User: The target is an Xre family antitoxin from a toxin-antitoxin system.

Target sequence: MTTQQTTQTMKPATAAKKLGVYLEATPAEFREGVVSRAELNALQADPPAWLQELRRNGPHPRPVVAAKLGVSIAGLARGGVTEPLTTEQIEALKDDNPEWLRKERATQADVRKQNARIKKRDAERAAGQD

Starting nanobody: QVQLVESGGGLVQAGDSLTLSCAASGRTSRIKATGWFRQHPGKEREFVASIRRSGGSTYYADSVKGRFTISRDDVKNMVYLQMNSLKPEDTAVYYCAAKSSSLDTVQQPFYAYWGQGTQVTVSS

All structures and outcomes here are computed rather than measured. How would P109Y+F110L+Y111F change the interaction with the target?

Model: It is predicted to weaken it. In the binder's CDR3 loop, Pro109 rests against target Gly80, Val81 and Trp100, Phe110 against Leu85, Gln89 and Leu93, and Tyr111 grazes Pro98. The variant has no reliable pose, perhaps because this largely nonpolar patch is sensitive to shape.

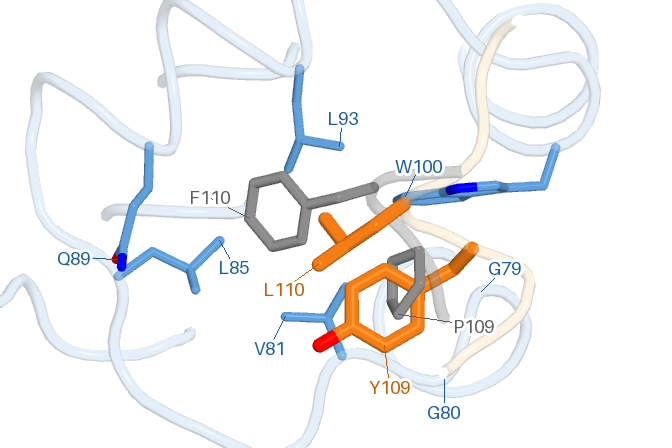
P109Y+F110L near target Val81, Leu93 and Trp100, with old side chains gray, new ones orange and target residues blue. Only one of the repeated predictions is pictured each time, with dashes for its possible hydrogen bonds; the text goes by what most predictions agree on, which may be fewer bonds.

User: Does S101T+L103M+F110R tend to improve or spoil binding?

Model: It tends to spoil predicted binding. Binder Ser101 makes a backbone hydrogen bond to target Asp96, and Leu103 lies against target Glu88, Gln89 and Ala92. The new contacts are uncertain, but putting a charge in place of Phe110's ring may be costly.

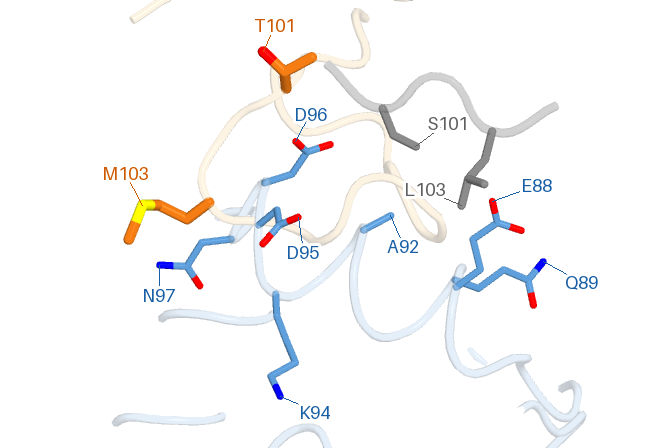
L103M+S101T overlaid on the baseline pose, near target Glu88, Ala92 and Asp96.

User: Is T105P+P109A+F110H likely to harm binding?

Model: Yes, it is predicted to be harmful, and it cannot be placed reliably. Binder Thr105 only brushes target Gln89, though proline there could constrain the loop. Ala109 and His110 would also offer the target less nonpolar surface.

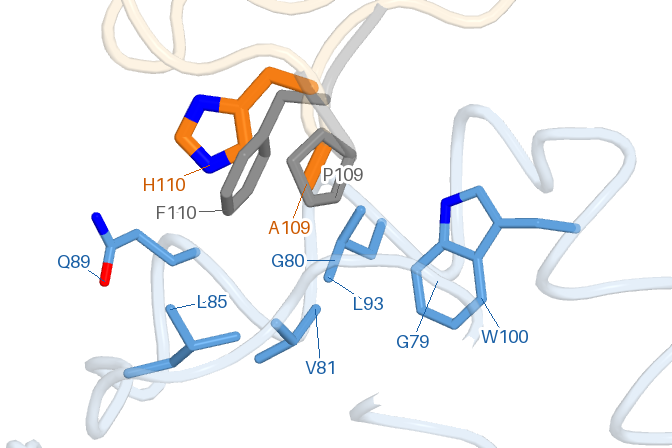
P109A+F110H overlaid on the baseline pose, near target Val81, Leu85 and Trp100.

User: What would S100W+Y111N+A112P do to the interaction?

Model: It is expected to weaken it. Binder Ser100 hydrogen-bonds to target Asp96, and Ala112 sits against target Pro98. No dependable arrangement emerges for the variant; tryptophan may crowd Asp96, or proline may distort the loop.

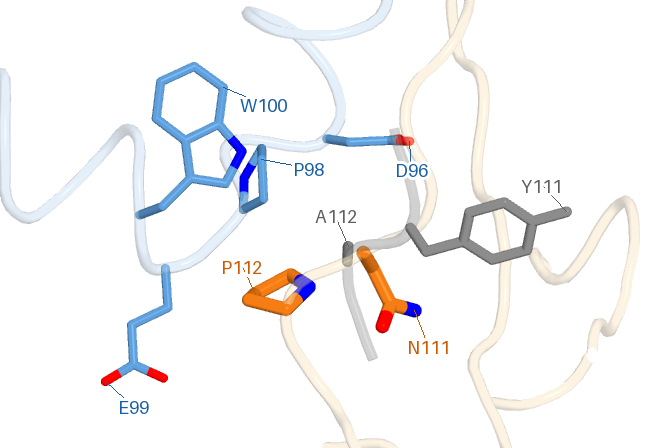
A112P+Y111N overlaid on the baseline pose, near target Asp96 and Pro98.

User: Does S100G+L103I+Y113G help or hurt binding?

Model: It improves predicted binding and becomes the baseline. Binder Gly100 bonds to target Asp96 through the backbone, Ile103 keeps leucine's contacts with target Glu88, Gln89 and Ala92, and position 113 makes no lasting contact before or after. Such similar contacts do not explain the gain, and no single replacement can take credit.

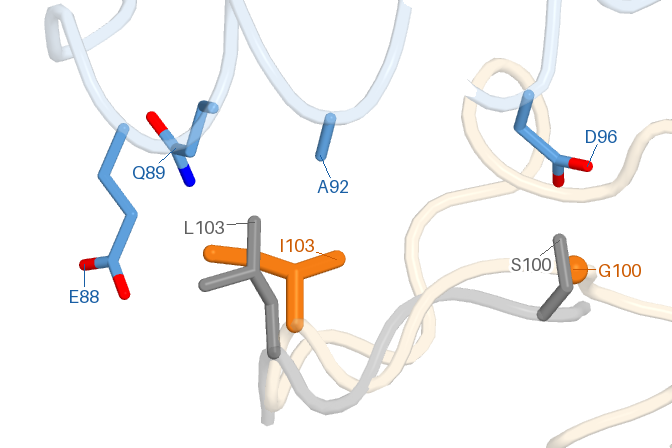
L103I+S100G near target Glu88, Gln89, Ala92 and Asp96.

User: Is R30K+P109Q+A112V likely to be harmful?

Model: Yes, predicted binding is far worse. Binder Arg30, in CDR1, has no stable target contact, while Pro109 and Ala112 meet the target around Trp100 and Pro98. Without a trustworthy pose for the variant, the cause is unclear.

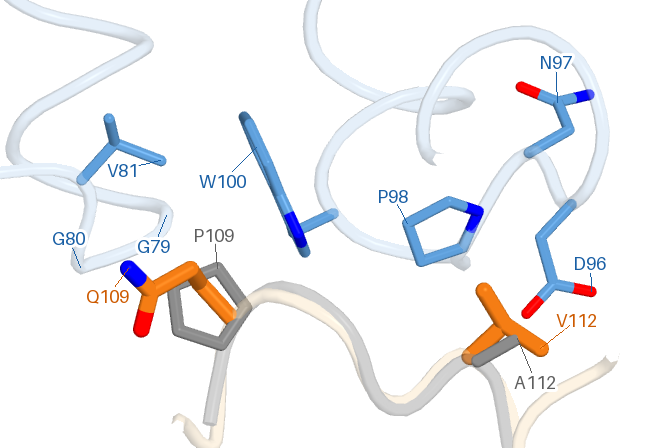
P109Q+A112V overlaid on the baseline pose, near target Gly80, Pro98 and Trp100.

User: How would K99Q+P109Q+A112V change the interaction?

Model: It is predicted to strengthen it greatly, making this the baseline. Binder Gln109 keeps proline's packing and backbone hydrogen bond with target Trp100 and adds a hydrogen bond to the Gly79 backbone, a natural partner for an amide. The larger Val112 reaches target Asp96 as well as Pro98. Gln99, like the lysine, only skims Asp96.

The pose also shifts. Binder Arg30 and Lys32 gain salt bridges to target Asp95 and Glu88, respectively. Ile103 trades target Glu88 and Ala92 for Leu85, which Phe110 leaves. The previous variant shares P109Q+A112V, so that pair's effect seems to depend on having Gln99, keeping Arg30, or both.

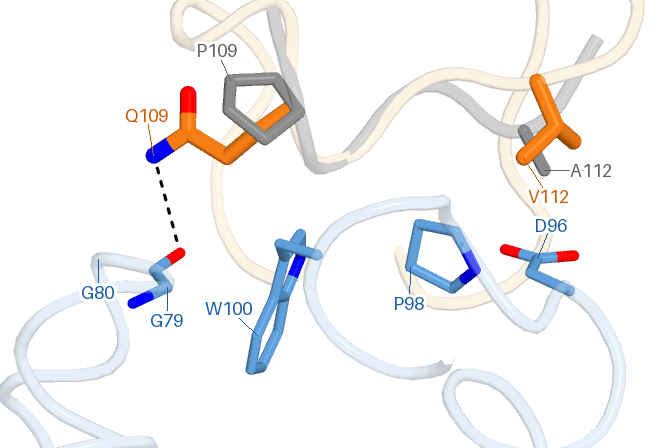
P109Q+A112V near target Gly79, Asp96, Pro98 and Trp100, with the old binder overlaid on the new pose.

User: Does G100E+F110D+V112M tend to improve or spoil binding?

Model: It spoils predicted binding badly. Binder Phe110 now nestles against target Gly80, Val81 and Leu93, a poor setting for aspartate. The variant's contacts are unresolved, but Glu100 might also repel target Asp96, and Met112 might crowd Pro98.

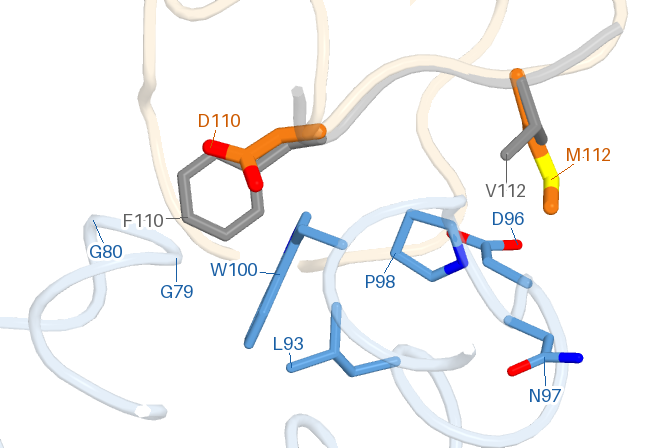
F110D+V112M overlaid on the baseline pose, near target Leu93, Asp96 and Pro98.

User: Is R27W+K32T+S101L likely to hurt binding?

Model: Yes, a large loss is predicted, with no clear pose. In the baseline, binder Arg27 and Lys32 form salt bridges with target Asp95 and Glu88, and Ser101 touches Ala92. Neutral replacements cannot keep those bridges, which plausibly contributes.

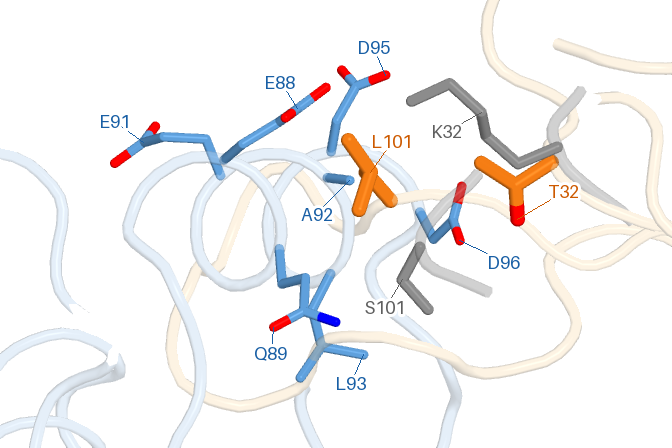
S101L+K32T overlaid on the baseline pose, near target Glu88 and Ala92.

User: How would S101I+F110M+V112F affect the interaction?

Model: It is expected to weaken it sharply, leaving the placement uncertain. Bulkier residues may not fit where binder Ser101 meets target Ala92 and Val112 meets Asp96 and Pro98. Methionine is nonpolar but lacks the flat ring Phe110 presents to the target.

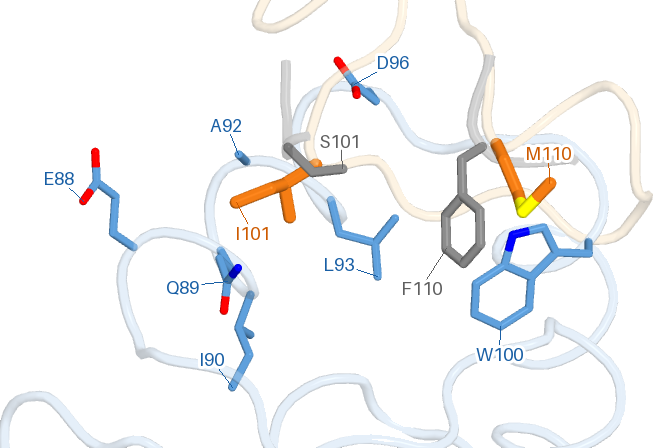
F110M+S101I overlaid on the baseline pose, near target Ala92 and Leu93.

User: Does Q99E+G100N+F110Y improve binding or spoil it?

Model: It severely spoils modelled binding, and no firm contacts emerge. Binder Glu99 would bring negative charge near target Asp96, Asn100 could disturb glycine's backbone bond to that residue, and Tyr110 might bury a hydroxyl near target Val81 and Leu93.

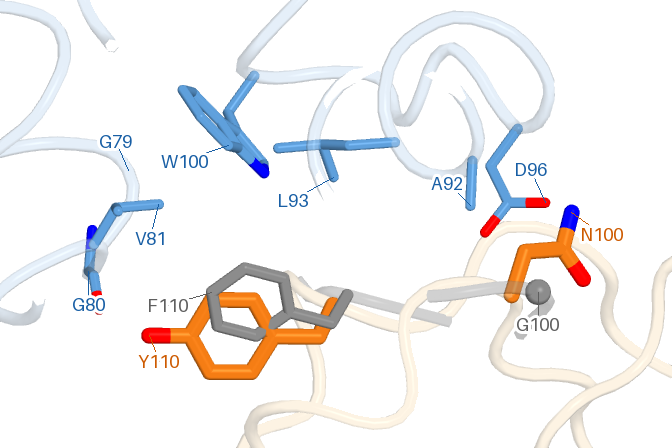
F110Y+G100N overlaid on the baseline pose, near target Val81, Leu93 and Asp96.

User: Is G100S+S101G+F110V likely to be harmful?

Model: Yes, predicted binding falls steeply and the pose is unreliable. Binder Ser100 restores a starting residue, but may not suit the shifted interface. Gly101 and Val110 are smaller than their predecessors and could leave gaps against target Ala92 and Leu93.

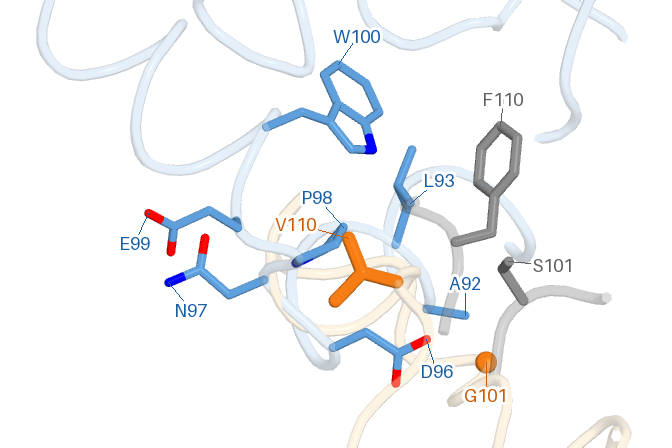
F110V+S101G overlaid on the baseline pose, near target Ala92, Leu93 and Trp100.

User: What would G100R+S101R+Q109R do to the interaction?

Model: It is predicted to weaken it greatly, with no settled pose. Although the target is acidic here, arginines may be too large where binder Gly100 and Ser101 approach Asp96 and Ala92. Gln109's bond to target Gly79 could also be lost.

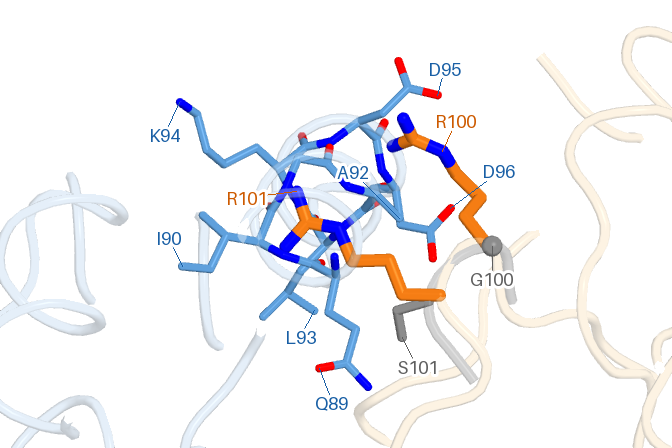
S101R+G100R overlaid on the baseline pose, near target Ala92, Asp95 and Asp96.

User: Does Q99A+G100P+V112I tend to help or hinder binding?

Model: It strongly hinders predicted binding. The new contacts are unknown, but proline restricts the backbone and lacks an amide hydrogen, so it may break binder Gly100's bond to target Asp96. Ala99 and Ile112 also alter binder positions beside that aspartate.

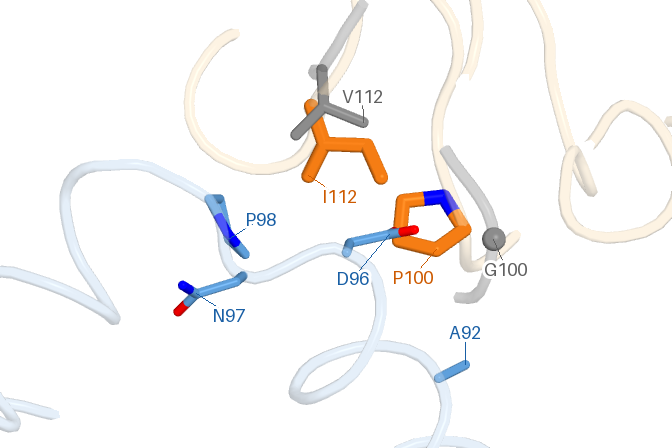
G100P+V112I overlaid on the baseline pose, near target Asp96 and Pro98.

User: Is I103V+F110E+V112S likely to damage binding?

Model: Yes, computed binding is far worse, without a convincing pose. Binder Ile103 lies against target Leu85, Gln89 and Leu93, while Phe110 and Val112 cover Val81 and Pro98. All three replacements remove nonpolar surface, probably undermining that packing.

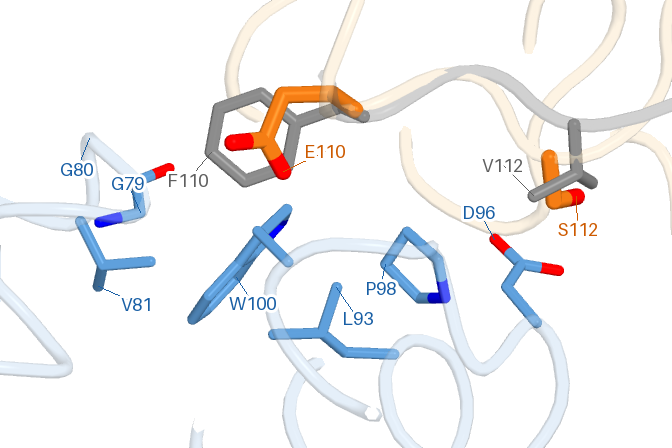
F110E+V112S overlaid on the baseline pose, near target Val81, Leu93 and Pro98.

User: Which design is best overall, and what does this target want?

Model: The best carries K99Q+S100G+L103I+P109Q+A112V+Y113G. It is predicted to bind far better than the start, with moderate confidence in its interface.

Final sequence: QVQLVESGGGLVQAGDSLTLSCAASGRTSRIKATGWFRQHPGKEREFVASIRRSGGSTYYADSVKGRFTISRDDVKNMVYLQMNSLKPEDTAVYYCAAQGSSIDTVQQQFYVGWGQGTQVTVSS

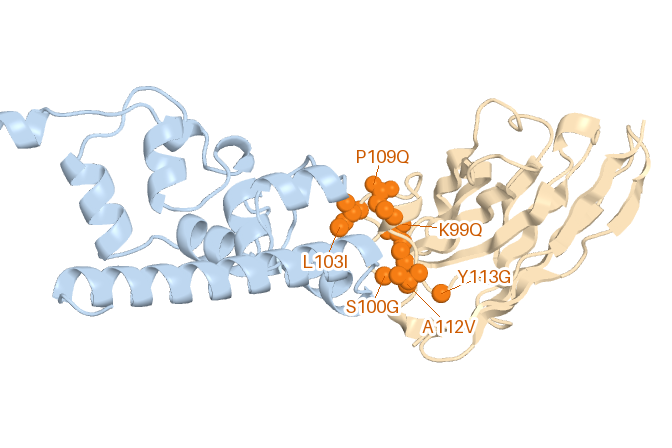
The final complex, with the target pale blue, the binder pale orange and side chains that differ from the start as orange spheres.

The predictions favor nonpolar CDR3 side chains: Ile103 against target Leu85 and Leu93, Phe110 against Gly80, Val81 and Leu93, and Val112 against Pro98. They favor small binder residues at 100 and 101, beside target Asp96 and Ala92, and glutamine at 109 for hydrogen bonds to target Gly79 and Trp100, accompanied by neutral Gln99. In CDR1, positive Arg27, Arg30 and Lys32 complement target Asp95, Asp96 and Glu88.

They disfavor replacing binder Phe110, putting bulk or proline at 100, enlarging 101, and removing CDR1's positive charges. Because the replacements come in groups, each of these preferences remains an inference.